User: What is the target, and where does the binder sit on it?

Expert: The target is CcdB, a bacterial toxin that poisons DNA gyrase. The site combines a helix near its C-terminus, nearby strands and loops, offering hydrophobic side chains with charged ones among them. The binder is a 94-residue helical miniprotein. All structures here are modelled, and the effect of each change on binding comes from computation, not measurement.

User: Here is the target sequence: MLRRSGAERRCARKHVYPNPSKTSKAHYPYLVNIQSPLLTDLATRLVIPLGKRSAFGGQAMQGVTPEIAFDGEELLLLTPQISSVSEKHLKNPAGSLAHLRDQIVGALDLAITGI

The starting binder, our first parent sequence, is: NLISKAEARRRIRQFFKNLKAEVEEEHAKLRRKAAAGDDDDDDDNRHAALRLLKKTMRKMKDKFEEITKKNPDDEIKKEFKKQVEKMLDFMLFN

Structure prediction before any mutation:
Amino acid sequence: MLRRSGAERRCARKHVYPNPSKTSKAHYPYLVNIQSPLLTDLATRLVIPLGKRSAFGGQAMQGVTPEIAFDGEELLLLTPQISSVSEKHLKNPAGSLAHLRDQIVGALDLAITGI
Amino acid sequence: NLISKAEARRRIRQFFKNLKAEVEEEHAKLRRKAAAGDDDDDDDNRHAALRLLKKTMRKMKDKFEEITKKNPDDEIKKEFKKQVEKMLDFMLFN
């Protein structure tokens, strides 16, 4: 079975980017793009910040802000801090969290239903 | 004020059918604005995708609370939660 080309998979990849903000990068080193593949023509991207446990561990909510491993570091997916940024600020992707689909969806669902 | 499991299931099905149709329509509007080059001309356009996600999540939360108050059975909660997960997957991964 032939594998899909990289171009066809780009939008579903949930790419992780270095945080472009110099003032917040020390506590939020990365942003994960959760933008739907159906909306990639928009000039903006939906992002969830990845925060350092040392900065945000006291704010962790079990399941809503799950711990994830990225780049050799344990980070928090700060789901309540979803925001929108210009796509022009998201450069040089450092990786992907597409393999954590269930955790991303589960965190949002837990924030909605509480279970 | 209480409803049967059958009525709760019917309301869940109808709600998510209507919600998906609404999101598909809003998605089409956003894509048309992007194709015309206006999607960052004002504050409403620049944050439209975020606003759609938050509005949709709020609608699901409110409906979850409404239905589970009228039928608090764990089976109904699990069925609603399954539909929330499908909707979020649709909005973010498909």

All substitutions are in the binder. What happens with Met57 to Leu plus Glu85 to Ile?

Expert: Predicted binding is much weaker. Met57, in the binder's second helix, lies against target Leu108 and Ile112, whereas Leu reaches only Ile112. In the third helix, Ile85 keeps glutamate's contacts with target Val105 and Asp109, but sets a nonpolar group beside a charge. Either substitution could be responsible.

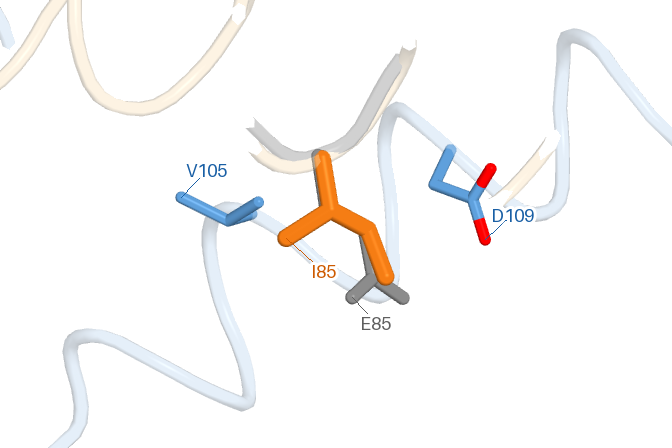
Glu85 to Ile beside target Val105 and Asp109, with the old side chain gray, the new one orange and target residues blue. Here and below, any dashes link polar atoms that lie close in one sampled model; only those that persist from model to model count as bonds in the text.

User: What about Met57 to Val alone?

Expert: It is predicted to weaken binding. Like leucine, valine keeps target Ile112 and loses Leu108. Methionine's long, flexible chain probably spans the two in a way these shorter, branched residues cannot.

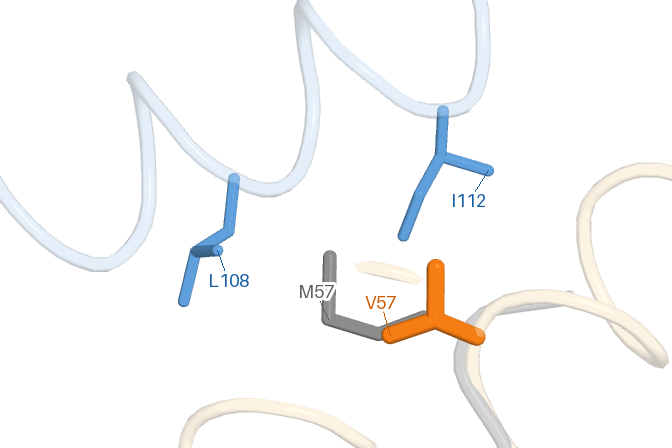
Met57 to Val, with target Leu108 and Ile112.

User: And Leu92 to Met, near the end of the third helix?

Expert: That is predicted to be neutral. The hydrogen bond to target Lys14 uses this residue's backbone, so it survives. Methionine adds contacts with target Ile34 and Leu108, but binder Val84 and Asp89 each lose one, and the parent sequence stays.

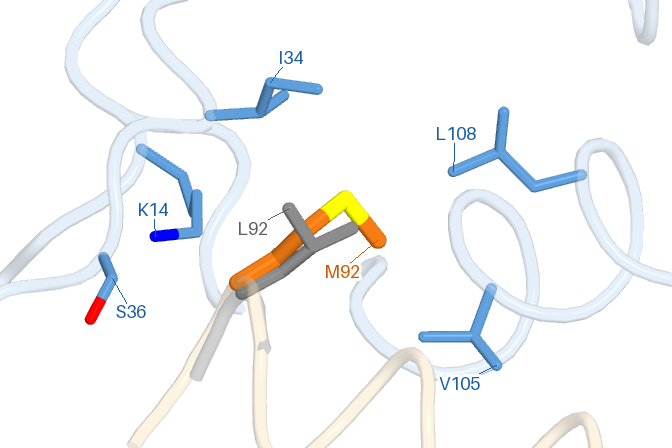
Leu92 to Met among target Lys14, Ile34, Ser36, Val105 and Leu108.

User: How does Lys54 to Gln with Phe93 to Met fare?

Expert: Predicted binding is essentially unchanged. Lys54 only grazes target Ile82, so little is lost when Gln has no lasting contact. Met93 meets the same target residues as Phe: Lys14, Arg101, Ile104 and Val105. A sizeable nonpolar side chain seems adequate there, even without a ring.

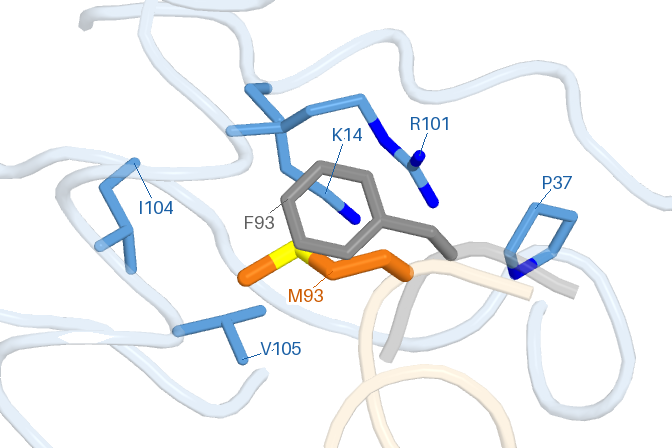
Phe93 to Met, with target Lys14, Arg101, Ile104 and Val105.

User: Suppose we combine Leu30 to Tyr with Leu50 to Ser.

Expert: The pair is computed to be unfavorable. Leu30, in the first helix, rests on target Leu39 and Leu42, which Tyr hardly touches. Leu50, in the second, covers target Leu46, Ile82, Ser83 and Ser84, while small, polar Ser only brushes Leu46 and Ser84. Two patches loosen at once, so their shares of the loss are unknown.

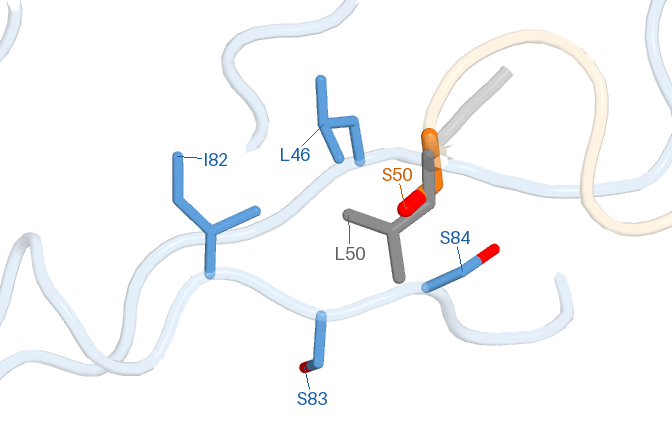
Leu50 to Ser, facing target Leu46, Ile82, Ser83 and Ser84.

User: What do His47 to Asn and Met60 to Phe do together?

Expert: They leave predicted binding about where it was. Both His and Asn at 47 make only glancing contact with target Ser84, and Phe60 takes over methionine's place against target Ile112. Binder Lys81 gains a hydrogen bond to target Thr113, while binder Val84 and Leu88 slip off Ile112, so gains and losses may cancel.

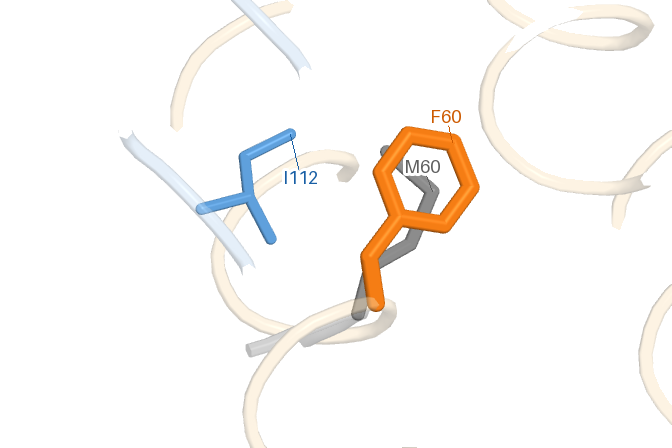
Met60 to Phe beside target Ile112.

User: What about Leu53 to Trp and Leu88 to Trp?

Expert: This mutant is predicted to be neutral. Leu53 scarcely meets the target, whereas Trp53 reaches its Ile34, Leu46, Ile82 and Leu108. Trp88 retains target Val105, Leu108 and Ile112 and hydrogen-bonds to Asp109. However, binder Met57 loses Leu108 and binder Lys81 loses its salt bridge to Asp109. The large rings seem to replace existing interactions as much as add to them.

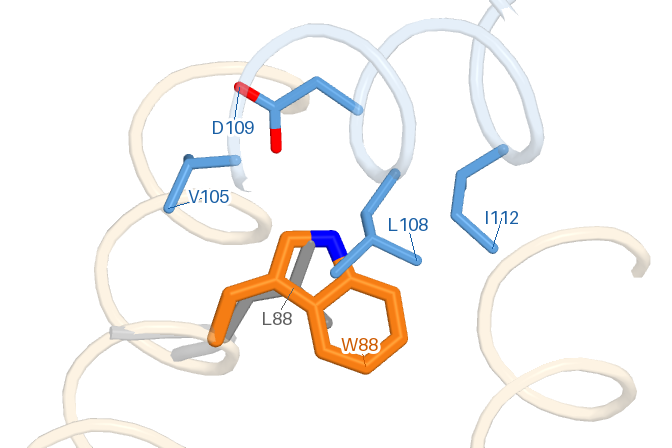
Leu88 to Trp, with target Val105, Leu108, Asp109 and Ile112.

User: And Glu85 to Arg?

Expert: Predicted binding is stronger. Glu85 holds a negative charge close to target Asp109. Arginine keeps the contacts with target Val105 and Asp109 and forms a salt bridge with the latter, so turning repulsion into attraction is the likely reason. This mutant becomes the parent sequence.

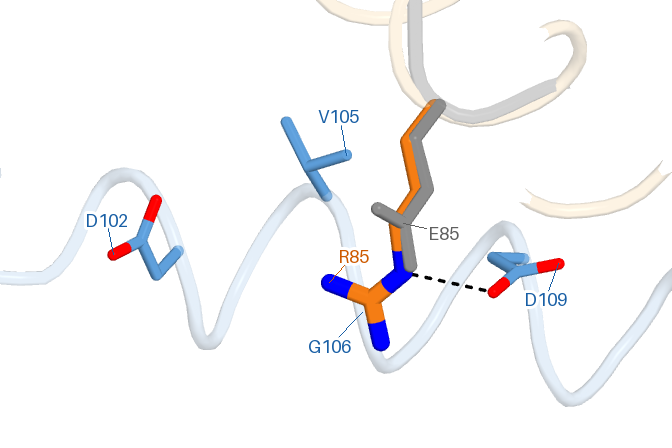
Glu85 to Arg near target Asp102, Val105, Gly106 and Asp109.

User: On that background, what comes of Asp39 to Met with Phe93 to Gln?

Expert: The combination is predicted to be highly deleterious. In the parent sequence, Asp39, in a binder loop, hydrogen-bonds to the backbone of target Ala43, and Phe93 lies against target Lys14, Arg101 and Val105. Methionine cannot replace a carboxylate, and glutamine is much more polar than phenylalanine. The mutant cannot be placed reliably on the target, so its contacts are unknown and neither substitution can be singled out.

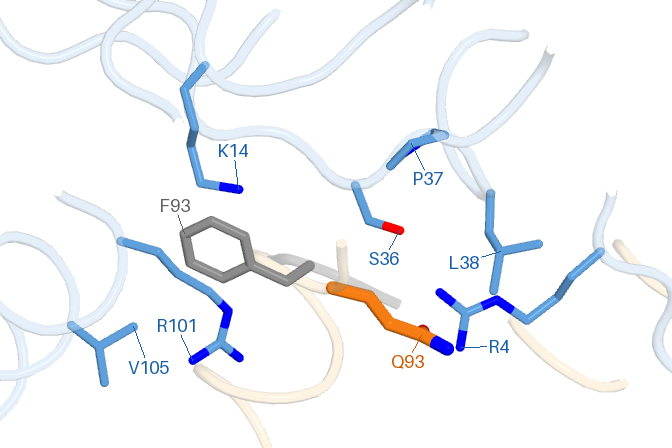
Phe93 to Gln, with target Lys14, Arg101, Val105 and their neighbors.

User: How about Leu50 to Phe plus Val84 to Ala?

Expert: Together they are predicted to weaken binding. Phe50 meets the same four target residues as leucine, so its contacts show no obvious fault. Ala84 is shorter than valine and almost loses target Asp109, and neighboring binder Arg85 loses its salt bridge there. That may contribute, though a poorer fit of the ring is also possible.

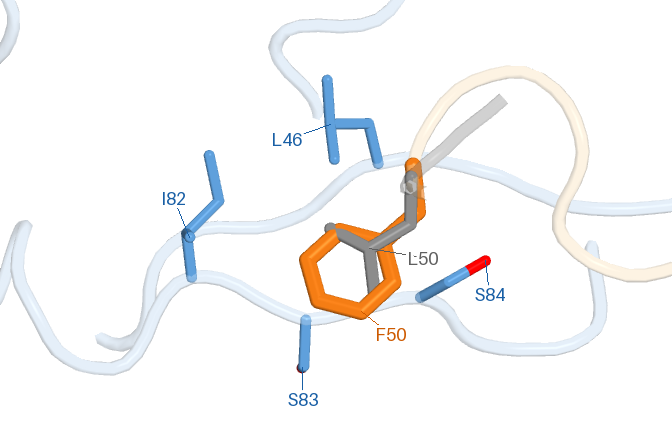
Leu50 to Phe against target Leu46, Ile82, Ser83 and Ser84.

User: What if His27 to Tyr is paired with Arg85 to Glu?

Expert: Predicted binding hardly changes. In the first helix, His27 touches target Leu39, and Tyr extends to Leu38 as well. Glu85 gives up the salt bridge and again puts a like charge beside target Asp109. Since arginine alone is computed to be favorable, tyrosine may be offsetting its loss, but that is an inference. The parent sequence keeps His27 and Arg85.

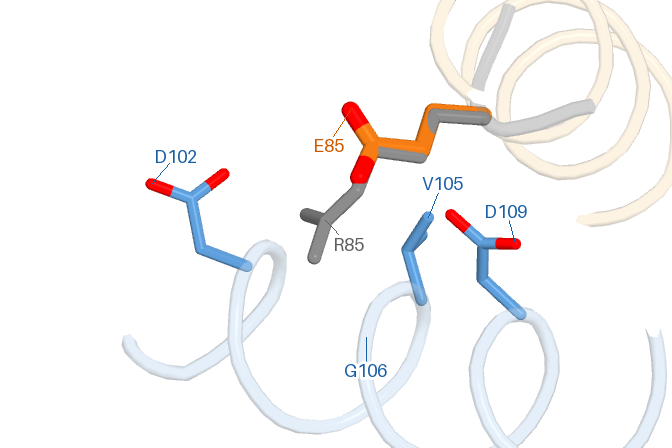
Arg85 to Glu near target Asp102, Val105, Gly106 and Asp109.

User: And Lys61 to Leu with Lys81 to Ala?

Expert: Predicted binding is far weaker. Leu61 makes firmer contact with target Ile112 than lysine does. But Lys81, in the third helix, forms a salt bridge with target Asp109 and hydrogen bonds to Thr113 and the backbone of Ile115, and alanine loses all three. Binder Leu88 also leaves target Val105 and Ile112. Losing the lysine's polar network is the likelier cause, although the two substitutions are not separated.

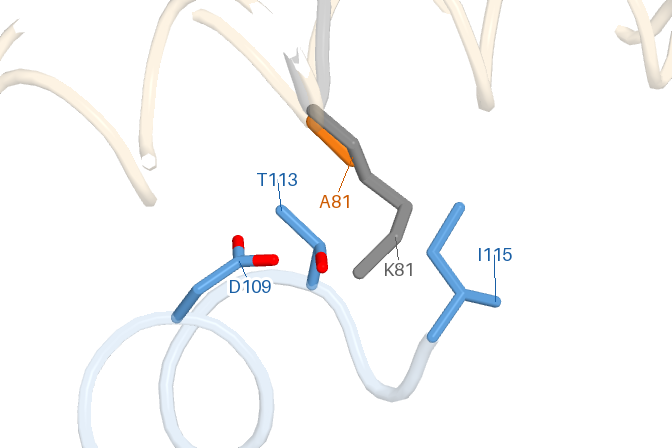
Lys81 to Ala, with target Asp109, Thr113 and Ile115.

User: What does Lys54 to Gln do by itself?

Expert: It is predicted to be neutral. Only a faint contact with target Ile82 disappears, which suggests that this position contributes little to the interface.

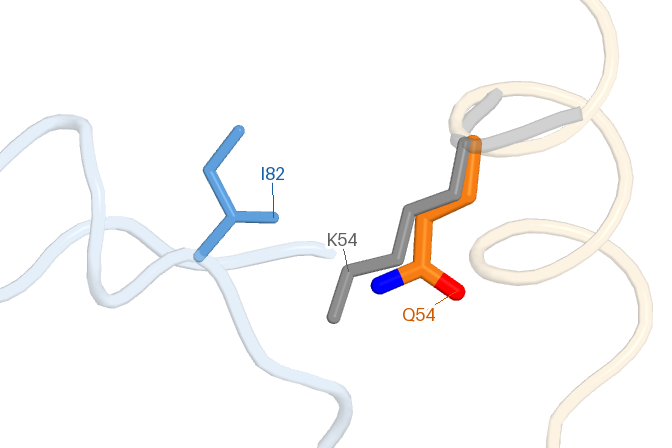
Lys54 to Gln near target Ile82.

User: How do His27 to Phe and Leu30 to Ile compare with the parent sequence?

Expert: Their predicted binding is about the same. Phe27 spreads from target Leu39 onto Ser36 and Leu38, and Ile30 preserves the contacts with target Leu39 and Leu42. Both seem to suit this leucine-rich loop, but the contacts do not explain why the wider coverage brings no gain.

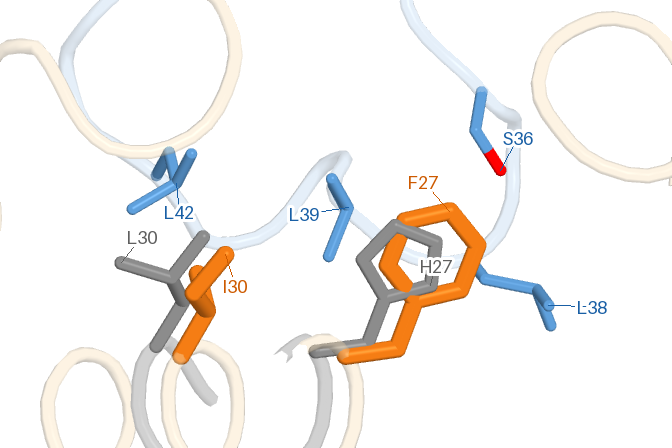
His27 to Phe and Leu30 to Ile, with target Ser36, Leu38, Leu39 and Leu42.

User: What about His27 to Tyr with Asp89 to Glu?

Expert: This pair is predicted to be beneficial. Tyr27 again covers both target Leu38 and Leu39. The longer Glu89 keeps the salt bridge with target Arg101 and adds a contact with Val105, though it also nears the like charge of Asp102. Neither substitution has been assessed alone, so the credit stays with the pair. Both join Arg85 in the new parent sequence.

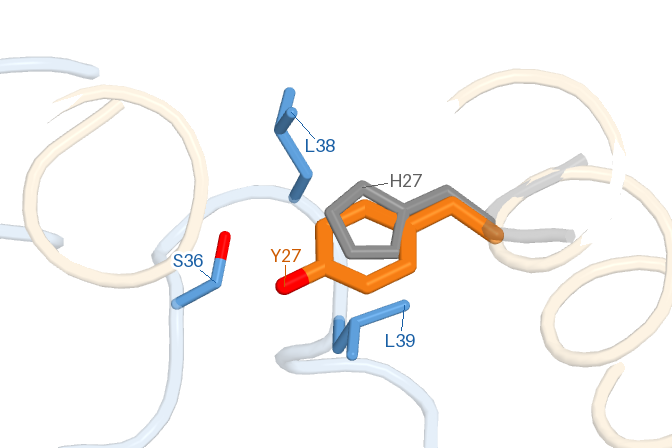
His27 to Tyr beside target Ser36, Leu38 and Leu39.

User: And Lys33 to Arg with Leu50 to Pro?

Expert: That mutant is computed to be unfavorable. Neither residue at 33 holds a stable contact with the target. Pro50 keeps target Leu46, Ser83 and Ser84 but loses Ile82, and binder Ala49 comes off Leu46. Proline also lacks the backbone NH that a helix uses for hydrogen bonding, making it the more plausible cause.

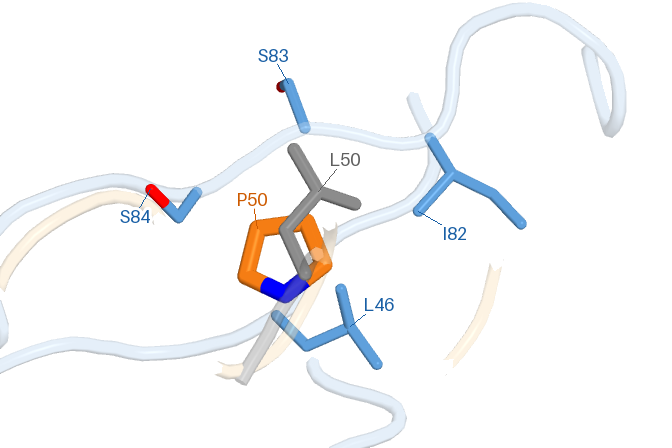
Leu50 to Pro, with target Leu46, Ile82, Ser83 and Ser84.

User: What happens with Asp39 to Met on its own?

Expert: It is predicted to weaken binding severely. Binder Asp39 touches target Leu42 and hydrogen-bonds to the backbone of Ala43, and with methionine no dependable bound arrangement emerges. The aspartate probably anchors its loop to the target. This substitution could account for the earlier result with Gln93, leaving the effect of that glutamine unknown.

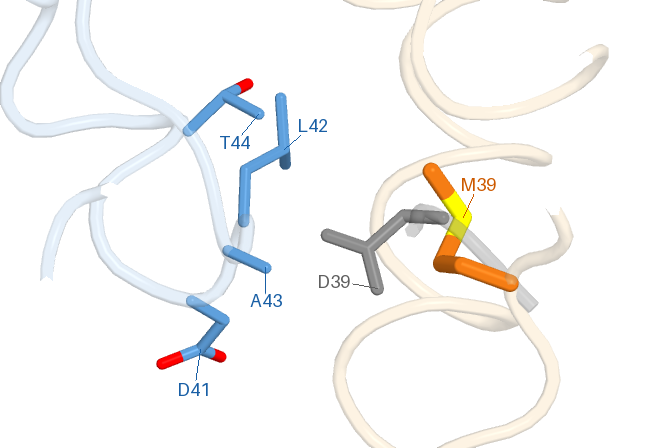
Asp39 to Met, laid onto the parent sequence's pose, with target Asp41, Leu42, Ala43 and Thr44.

User: And Leu53 to Arg?

Expert: Predicted binding is much weaker, and the mutant's position on the target is uncertain. Leu53 rests against target Ile82, in a region where tryptophan reaches several hydrophobic residues. Since that bulky ring is tolerated alongside Trp88, the trouble is probably the burial of a charge more than size.

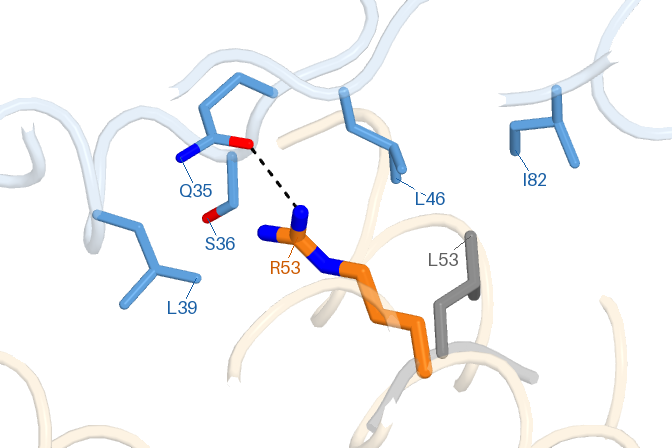
Leu53 to Arg among target Gln35, Ser36, Leu39, Leu46 and Ile82.

User: Which design comes out best overall?

Expert: The one carrying His27 to Tyr, Glu85 to Arg and Asp89 to Glu. Its predicted binding is much stronger than the starting binder's, and its interface is modelled with confidence.

Its sequence is: NLISKAEARRRIRQFFKNLKAEVEEEYAKLRRKAAAGDDDDDDDNRHAALRLLKKTMRKMKDKFEEITKKNPDDEIKKEFKKQVRKMLEFMLFN

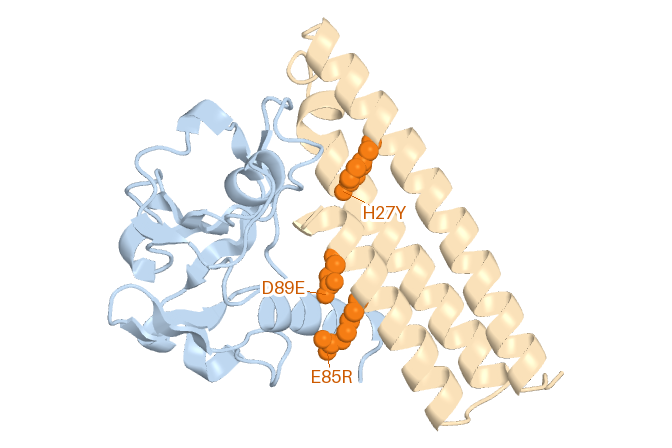
The final complex, with the target pale blue, the binder pale orange and side chains that differ from the start as orange spheres.

User: So what does this target want from a binder?

Expert: The predictions favor hydrophobic coverage bordered by well-matched polar groups. On the target's helix, Leu108 and Ile112 are covered by a long Met at binder position 57 and nonpolar residues at 60 and 88, with Phe or Met at 93 over target Val105. Target Leu46 and Ile82 favor Leu at binder 50 and an uncharged, hydrophobic residue at 53. The target loop holding Leu38, Leu39 and Leu42 takes Tyr at binder 27 and Leu or Ile at 30.

For polar contacts, the predictions favor binder Lys81 and Arg85 around target Asp109, Glu89 facing target Arg101, and Asp39 at the backbone of target Ala43. Support for Tyr27 and Glu89 is joint.

They argue against shortening Met57, putting Arg at 53 or replacing Asp39 with Met. On evidence from paired substitutions, they also disfavor removing Lys81 or placing Ser, Phe or Pro at 50. Extra contacts alone often leave predicted binding unchanged.